Biochemist: The residue that stands out at this site is a histidine in a target loop, because its ring can both pack and hydrogen-bond. The target is a bacterial polymerase/histidinol phosphatase N-terminal domain-containing protein, and the binder is a 90-residue minibinder.
Target sequence: MASTRSGYGSSGGGFTILKSIELDILETGKLDLPDDVLAEADYVVATIHYGTNQPKEELTRRLVGAAEHRWIDAIGHPTGRLLGKREPYPLDFDALCRACAGAGCLLELNGHPERMDLPDTLAAAAQRQGVRFVLSTDSHQPNNLVFMKYAVDLARRAGLEARDILNTRPLEEFRKGLKRAAR
Starting binder: MVDIDEFEEEFDEADSPEEVIKIVKKYANRLYREYGNPIISFNVNVNEEGELKLSVILFFRRSDGVIEEVVFDFPVDLDELLEILKRLDE

Co-folded model of the target and the binder:
């Protein structure tokens, strides 16, 4: 891994560490971790988990602001829906796509059965605007790795190809494709 | 096969960033030797009260082809989190 930051046994082959963070975008639009922490990570995903009762304009501003933030690489489960439990919060999705495409911020395709977020139709729309993606499952439990297959199936239904999805590429290409790498 | 129960016991007893780093590197090395190039990911969550939780995630493919994800949680403050992030690169 000539371009990796892991550096373990730079002379001899070790393992690869990817330092990722998932954080919340607060109701005010501020991120819940400071920039010096985010700068030390390799990959940062911003999400909205709380304060979803705000008007469409405010929720859009939170996500667009995060997408344009220098240290946010991806927006996680962007609609906030929980299938069978919670409707997607109101969002100007086109504005989010423009911000992501302009800033180089990814959108998450989350294959967890309760989320399936982004839906394939929105993913297809985002792809047409030049947005790239990252697959995820939102889960930390061993038996949830099957959900990555669901994320792949979602991407296929959206008509995405491997080049549209950054984490299907070799690690060096993944790191170079993140917006933080452009600095 | 790496003994996940042993790893969990060591991690549960860790009480400093230095110990977390040592344990993560130890088991990452074992996973690399046995299964090849694992991915080690760190997820940070902040609860409504502002308390931080670091989740250390080991992602690897076992020799029988099964993909495995192992997760361990460690309470941290901001200084500890920053120390861990910096020192994982050495």
That histidine is the target's His140. Near it, binder strand 1 pairs with the target strand running from Thr16 to Glu22, while binder helix 3 covers the target's Val37 and Glu40. How firm is all this?

Structural biologist: It is all modelled. The structures and the effects on binding were predicted in silico, and nothing was measured. The starting design is the first baseline, and a substitution is carried forward only if its design replaces the baseline.

Biochemist: Start with I57L/L78I. In the binder, Ile57 on strand 2 rests against the target's His140, and Leu78 on helix 3 against Pro34. Is this version a better binder than the baseline?

Structural biologist: No, the two are predicted to be on par, so the baseline stays. Leu57 only grazes Ser139 and His140, while Ile78 keeps its place on Pro34. Both swaps trade one greasy side chain for another of the same size, which probably explains the small effect.

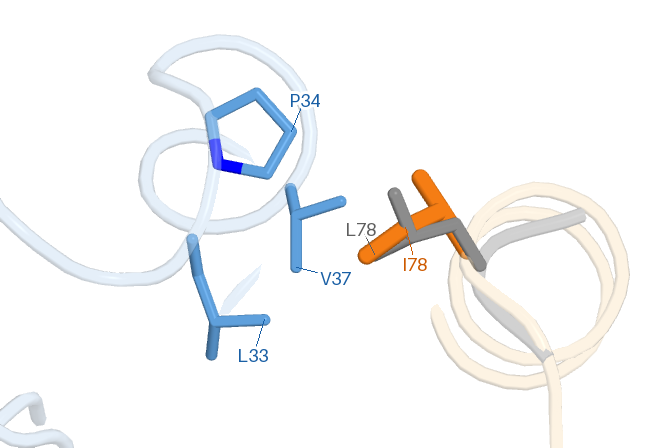
Close-up of L78I, with the old side chain in gray, the new one in orange and target residues Leu33, Pro34 and Val37 in blue. Throughout, dashed lines are the polar contacts of just the one model drawn; some don't hold up in repeat predictions, and the text doesn't count them.

Biochemist: Next, I40V/E69H/D77S. Binder Ile40, on strand 1, packs against the target's Ile17 and pairs through its backbone with Leu18. Glu69, on strand 3, lies against His140, and Asp77, in a loop, has no steady contact. Does this compromise recognition of the target?

Structural biologist: No, recognition is predicted to be unaffected, and the baseline stays. Val40 keeps both of its predecessor's contacts. His69 moves on to Gln141, Pro142 and Leu145, with a hydrogen bond to the backbone of Gln141, but binder Ile67 loses Leu145. That exchange may be why nothing is gained overall.

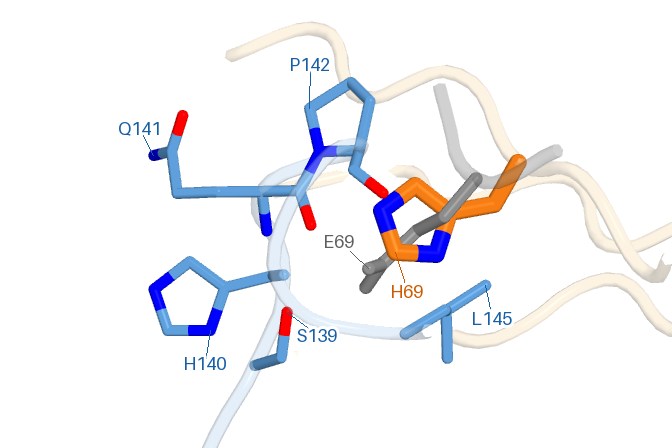
Close-up of E69H with target residues Ser139, His140, Gln141, Pro142 and Leu145.

Biochemist: Say we engineered I57Y/L85F/K86E into the binder. Ile57 touches the target's His140. On helix 3, Leu85 packs on Lys19 and Glu40 and its backbone bonds to Lys19, while Lys86 lies along Glu40. Gain, loss, or no real change?

Structural biologist: No real change is expected, and the baseline stays. Phe85 keeps those contacts and adds Ile21 and Ala41, but Tyr57 merely grazes Ser139 and Glu86 has no steady partner. Putting a negative charge near the target's Glu40 probably offsets some of what the larger ring adds.

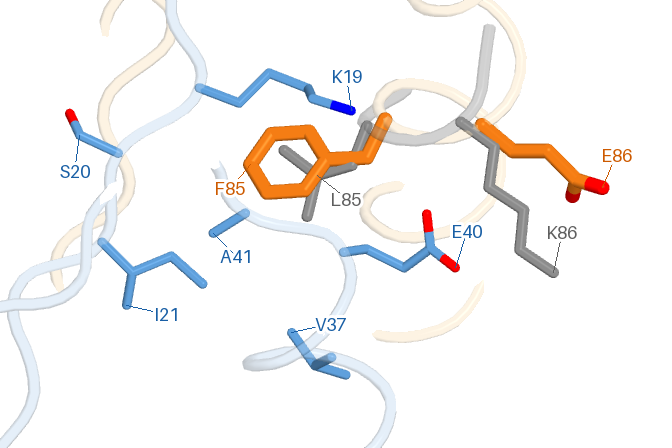
Close-up of L85F and K86E with target residues Lys19, Ser20, Ile21, Val37, Glu40 and Ala41.

Biochemist: Then L78T/E90D. Binder Leu78 sits on the target's Pro34, and Glu90, at the chain's end, touches nothing steadily. Is it the better binder?

Structural biologist: No, they are predicted to be on par, and the baseline stays. Thr78 still meets Pro34, and Asp90 is as idle as Glu90 was. Threonine's remaining methyl group is probably enough for this contact.

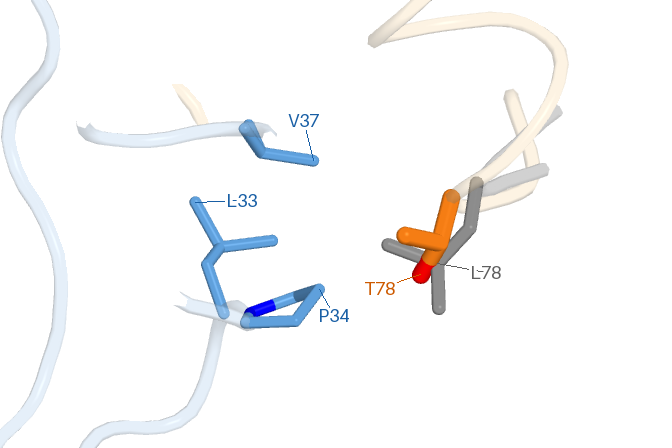
Close-up of L78T with target residues Leu33, Pro34 and Val37.

Biochemist: Does I40M/N43P/K86F compromise recognition? Binder Ile40 packs on the target's Ile17 and pairs with Leu18, Asn43 on the same strand rests against His140, and Lys86 lies along Glu40.

Structural biologist: Yes, recognition is predicted to be badly compromised, so the baseline stays. The model finds no arrangement it trusts, which leaves no new contacts to read. Proline has no backbone N–H to offer and often disrupts strands, so it is a natural suspect, but the three substitutions were not separated.

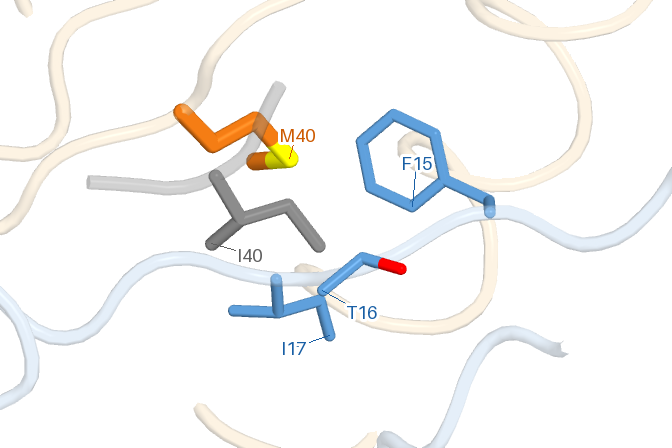
Close-up of I40M with target residues Phe15, Thr16 and Ile17.

Biochemist: Say we engineered in E68D/E69D, both on strand 3. Binder Glu68 just brushes the target's Leu145, and Glu69 lies against His140. Gain, loss, or no real change?

Structural biologist: No real change is predicted, and the baseline stays. Neither aspartate holds a steady contact, probably because the side chain is shorter. The baseline seems not to depend on Glu69 touching His140.

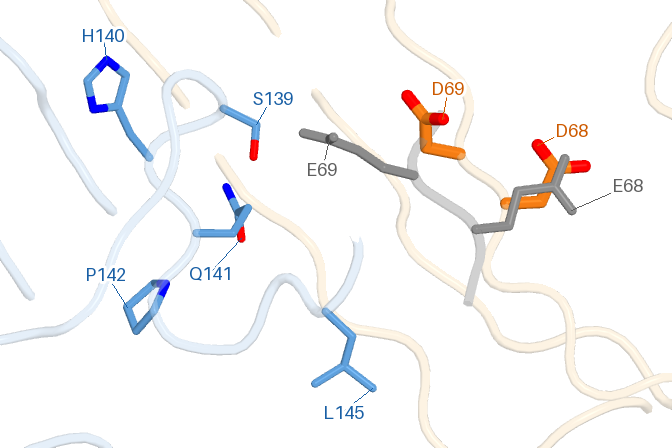
Close-up of E69D and E68D with target residues Ser139, His140, Gln141, Pro142 and Leu145.

Biochemist: What about Y32F/I57L/K86G? Binder Tyr32, on helix 2, packs on the target's Gly14 and Phe15, Ile57 on His140, and Lys86 on Glu40. Is this the better binder?

Structural biologist: No, it is predicted to be the poorer one, and the baseline stays. Again there is no trustworthy arrangement to inspect. I57L was harmless beside L78I, so suspicion leans towards losing the tyrosine hydroxyl or placing a flexible glycine in helix 3, though neither was tested alone.

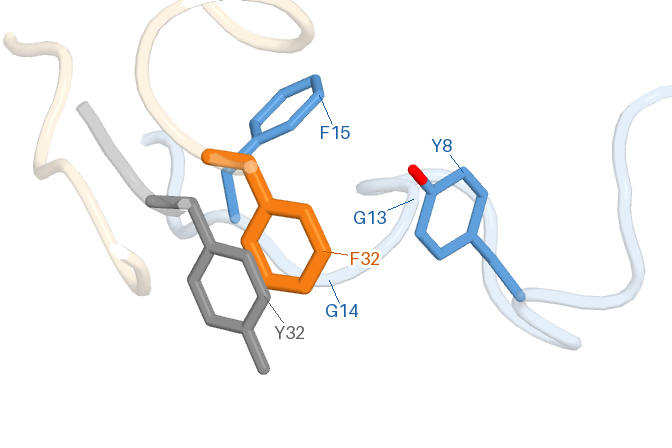
Close-up of Y32F with target residues Tyr8, Gly13, Gly14 and Phe15.

Biochemist: Does I39L/E69K compromise recognition? Binder Ile39, on strand 1, grazes the target's Thr16, and Glu69 rests on His140.

Structural biologist: No, recognition is predicted to be unaffected, and the baseline stays. Leu39 brushes Thr16 and Leu18, while Lys69 hydrogen-bonds to the backbone of Ser139 in place of the packing on His140. One contact has probably just been traded for another.

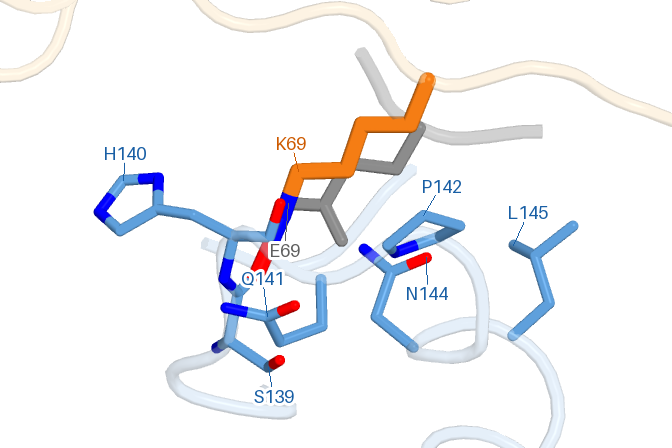
Close-up of E69K with target residues Ser139, His140, Gln141, Pro142, Asn144 and Leu145.

Biochemist: Say we engineered in A28G/P38L/E69K. Binder Ala28, on helix 2, packs on the target's Phe15, Pro38, in a loop, grazes Phe15 and Thr16, and Glu69 meets His140. Gain, loss, or no real change?

Structural biologist: A gain is predicted, and all three substitutions enter the baseline. The binder shifts on the target. Leu38 now packs on Phe15 and pairs with Thr16 through its backbone, Gly28 only grazes Phe15, and Lys69 reaches the Ser139 backbone, His140 and Leu145. Leu38's greasy contact with Phe15 may help. E69K brought no gain beside I39L, so it is unlikely to be the whole story.

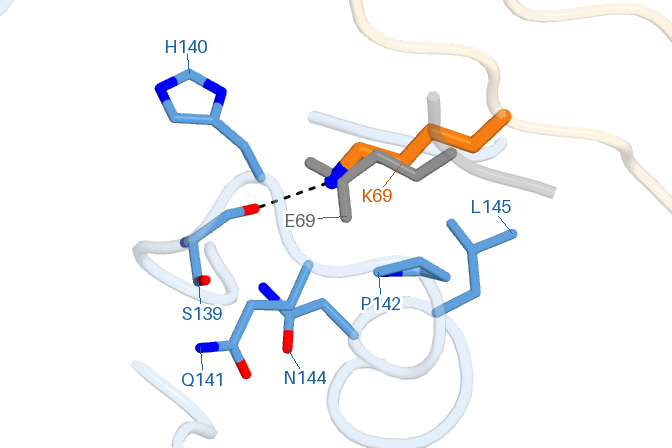
Close-up of E69K, as made in A28G/P38L/E69K, with target residues Ser139, His140, Gln141, Pro142, Asn144 and Leu145.

Biochemist: On that new baseline, take I40V/N45R/V71E. Binder Ile40 now packs on the target's Phe15 and pairs with Thr16 and Leu18, Asn45 on strand 1 hydrogen-bonds to His140, and Val71 on strand 3 grazes His140. Is it the better binder?

Structural biologist: Yes, it is predicted to be the better binder, and all three join the baseline. Val40 keeps its contacts and adds Ile17. Arg45 keeps the bond to His140 and also lies along Glu22, where opposite charges should attract. Glu71 still only grazes His140. I40V made no difference in its earlier combination, so N45R or V71E may matter more, but they are not separated.

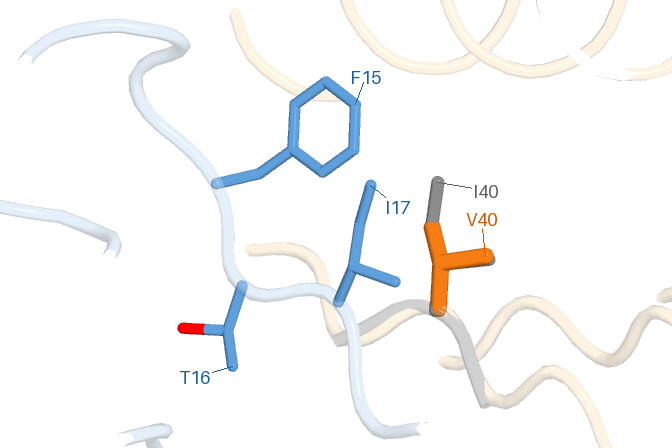
Close-up of I40V with target residues Phe15, Thr16 and Ile17.

Biochemist: Does L38F/L81A/D89N compromise recognition? Binder Leu38 packs on the target's Phe15. On helix 3, Leu81 packs on Val37, and Asp89 forms a salt bridge with Lys19 while sitting close to the like-charged Glu40.

Structural biologist: Yes, severely, by prediction, and the baseline stays. Phe38 still meets Phe15, and Asn89 hydrogen-bonds to Lys19 and Glu40, but Ala81 reaches nothing. The lost greasy contact with Val37 and the lost charge pairing with Lys19 are both plausible causes, and the design cannot tell them apart.

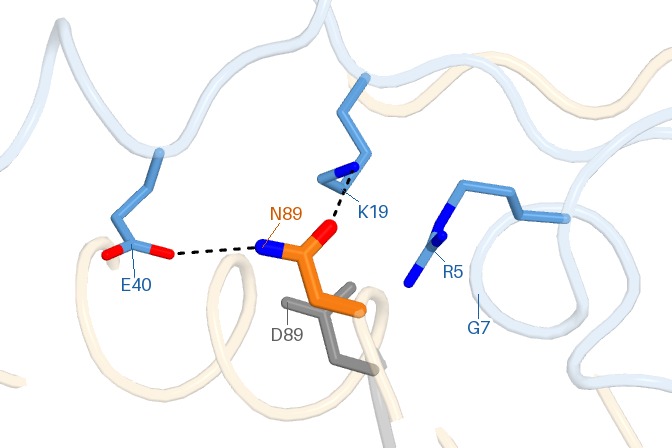
Close-up of D89N with target residues Arg5, Gly7, Lys19 and Glu40.

Biochemist: Say we engineered in F42W/L52D/K86N. Binder Phe42, on strand 1, packs on the target's Ile17 and pairs with Leu18 and Ser20, Leu52 on strand 2 grazes Leu33, and Lys86 lies along Glu40. Gain, loss, or no real change?

Structural biologist: A large loss is predicted, and the baseline stays. No dependable arrangement emerges, so the contacts cannot explain it. A bulkier ring at 42 and a charge at greasy position 52 are both possible culprits.

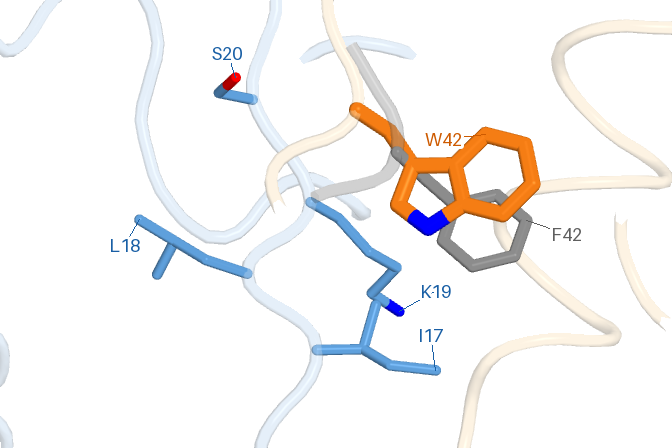
Close-up of F42W with target residues Ile17, Leu18, Lys19 and Ser20.

Biochemist: Now S41V/F74M. Binder Ser41, on strand 1, hydrogen-bonds to the target's Ser20, while Phe74 on strand 3 has no steady contact. Is this the better binder?

Structural biologist: Yes, it is predicted to be the better binder, and both substitutions join the baseline. Val41 gives up the hydrogen bond and packs on Leu18 instead, and Met74 still touches nothing steadily. Pairing one greasy side chain with another is the likely benefit, though F74M could contribute within the binder.

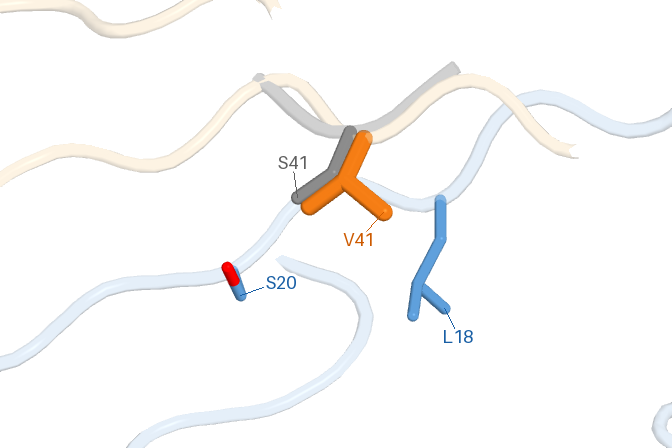
Close-up of S41V with target residues Leu18 and Ser20.

Biochemist: Does N29Q/I39L/L78E compromise recognition? Binder Asn29, on helix 2, grazes the target's Phe15, Ile39 grazes Thr16, and Leu78 packs on Pro34 and Val37.

Structural biologist: No, recognition is predicted to be unaffected, and the baseline stays. Gln29 still grazes Phe15, Leu39 settles more firmly on Thr16, and Glu78 gives up Val37 but touches Leu33 and Pro34. Position 78 probably tolerates polarity because the rest of its side chain can still pack.

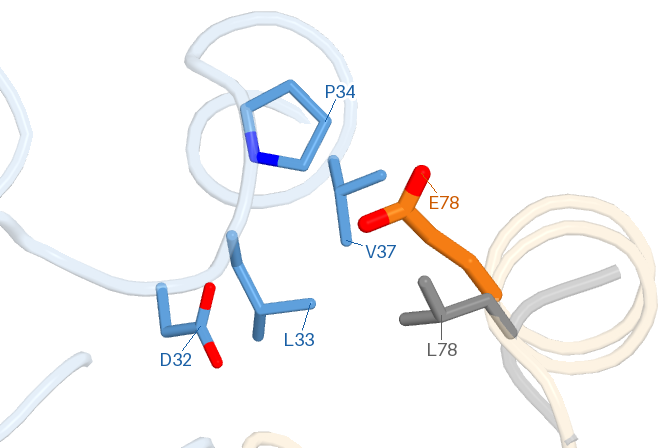
Close-up of L78E with target residues Asp32, Leu33, Pro34 and Val37.

Biochemist: Say we engineered in F42W/V44R/V46Y, all on strand 1. Binder Phe42 packs on the target's Ile17 and pairs with Leu18 and Ser20, Val44 pairs with Ser20 and Glu22, and Val46 packs on Asp32 and Leu33. Gain, loss, or no real change?

Structural biologist: A large loss is predicted, and the baseline stays. The backbone pairing survives and Arg44 even gains a salt bridge with Asp32, yet Trp42 loses Ile17, Tyr46 moves to His49 and Tyr50, and the binder shifts. Three larger side chains on one strand probably crowd the fit. F42W is in both of the designs that changed position 42, and both fail, but never alone.

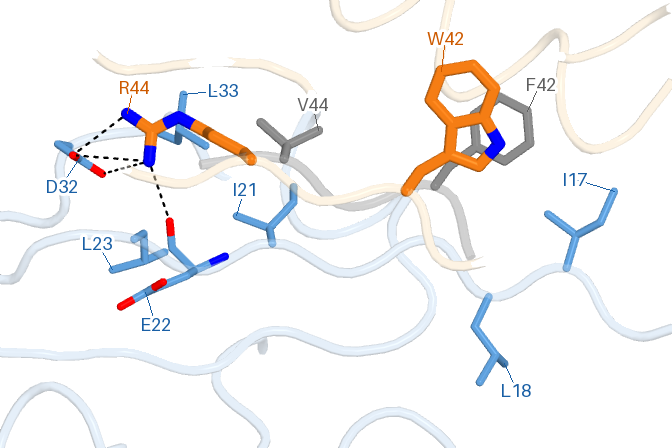
Close-up of V44R and F42W with target residues Ile17, Leu18, Ile21, Glu22, Leu23, Asp32 and Leu33.

Biochemist: Then I39H/K69H/L85F. Binder Ile39 grazes the target's Thr16, Lys69 packs on His140 and bonds to its backbone, and Leu85 packs on Lys19 and Glu40. Is it the better binder?

Structural biologist: No, they are predicted to be on par, and the baseline stays. His39 hydrogen-bonds to Thr16, His69 keeps its contacts and adds Gln141 and Pro142, and Phe85 adds Ile21 and Ala41. Binder Glu71 loses its hydrogen bond to His140, which may offset these additions.

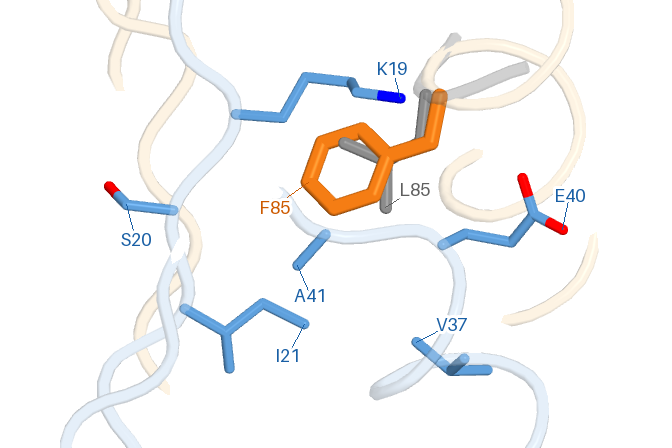
Close-up of L85F with target residues Lys19, Ser20, Ile21, Val37, Glu40 and Ala41.

Biochemist: Does E8F/N43H/V46I compromise recognition? Binder Glu8, on helix 1, has no steady contact, Asn43 hydrogen-bonds to the target's Ser20, and Val46 packs on Asp32 and Leu33.

Structural biologist: Yes, recognition is predicted to be compromised, and the baseline stays. His43 keeps the bond to Ser20 and Phe8 touches nothing, but Ile46 loses Leu33 and binder Glu48 loses Tyr50. Those losses may contribute, yet other contacts appear elsewhere, so the cause remains unclear.

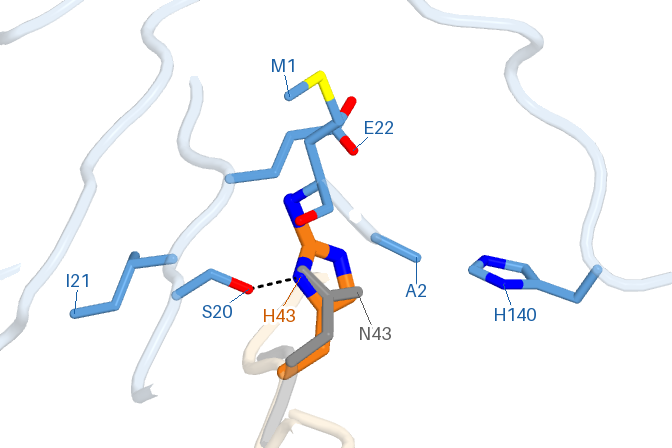
Close-up of N43H with target residues Met1, Ala2, Ser20, Ile21, Glu22 and His140.

Biochemist: Say we engineered in N29Q/F59Y. Binder Asn29 grazes the target's Phe15, and Phe59, on strand 2, has no steady contact. Gain, loss, or no real change?

Structural biologist: No real change is predicted, and the baseline stays. Gln29 now packs on Gly13 and hydrogen-bonds to its backbone, while Tyr59 stays out of contact. One extra polar contact at the edge is probably worth little.

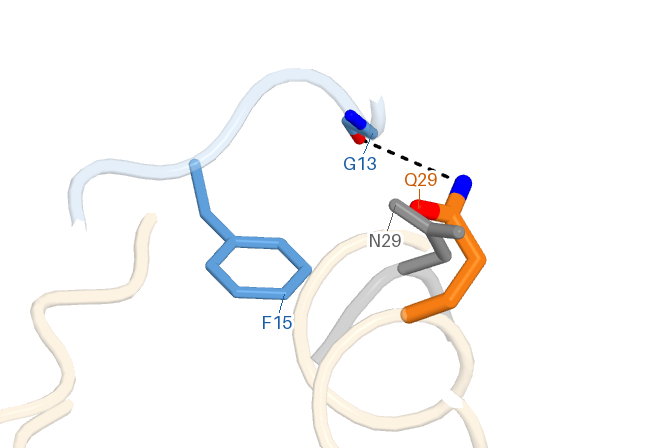
Close-up of N29Q with target residues Gly13 and Phe15.

Biochemist: Where does that leave the baseline?

Structural biologist: The overall best is the S41V/F74M design, which also carries A28G/P38L/E69K and I40V/N45R/V71E. It is predicted to bind far better than the start.
Final binder: MVDIDEFEEEFDEADSPEEVIKIVKKYGNRLYREYGNLIVVFNVRVNEEGELKLSVILFFRRSDGVIEKVEFDMPVDLDELLEILKRLDE

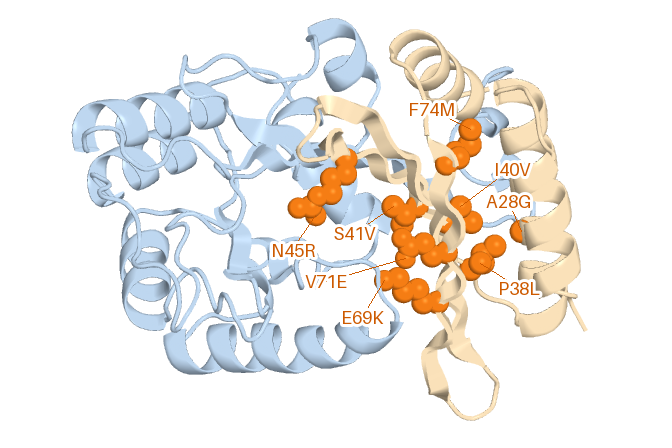
The whole final complex, with the target in pale blue, the binder in pale orange and the side chains that differ from the start as orange spheres.

Biochemist: So what does this target want from a binder?

Structural biologist: The predictions favor a strand that pairs with target residues Thr16 to Glu22. On it, position 40 accepts isoleucine or valine, 41 favors valine over Leu18, and 42 is best left as phenylalanine. Keep asparagine at 43 and valine at 44 and 46, since every replacement there sat in a losing design, though never alone. Arginine at 45 suits the target's Glu22.

Around Phe15, keep Tyr32 and a leucine at 38. On helix 3, greasy residues at 81, 82, 85 and 88 cover Val37, Lys19 and Ile17, and 85 takes leucine or phenylalanine equally well. Asp89 pairs with Lys19. Lysine at 86 suits Glu40, although glutamate was tolerated once.

Some positions are forgiving. Position 78 accepts greasy or polar side chains, and 69, beside His140, accepts acidic residues, histidine or lysine. What to avoid is proline or extra bulk on the pairing strand, and trimming Leu81. Those warnings come from combined substitutions, so each is a strong suspicion, not an isolated effect.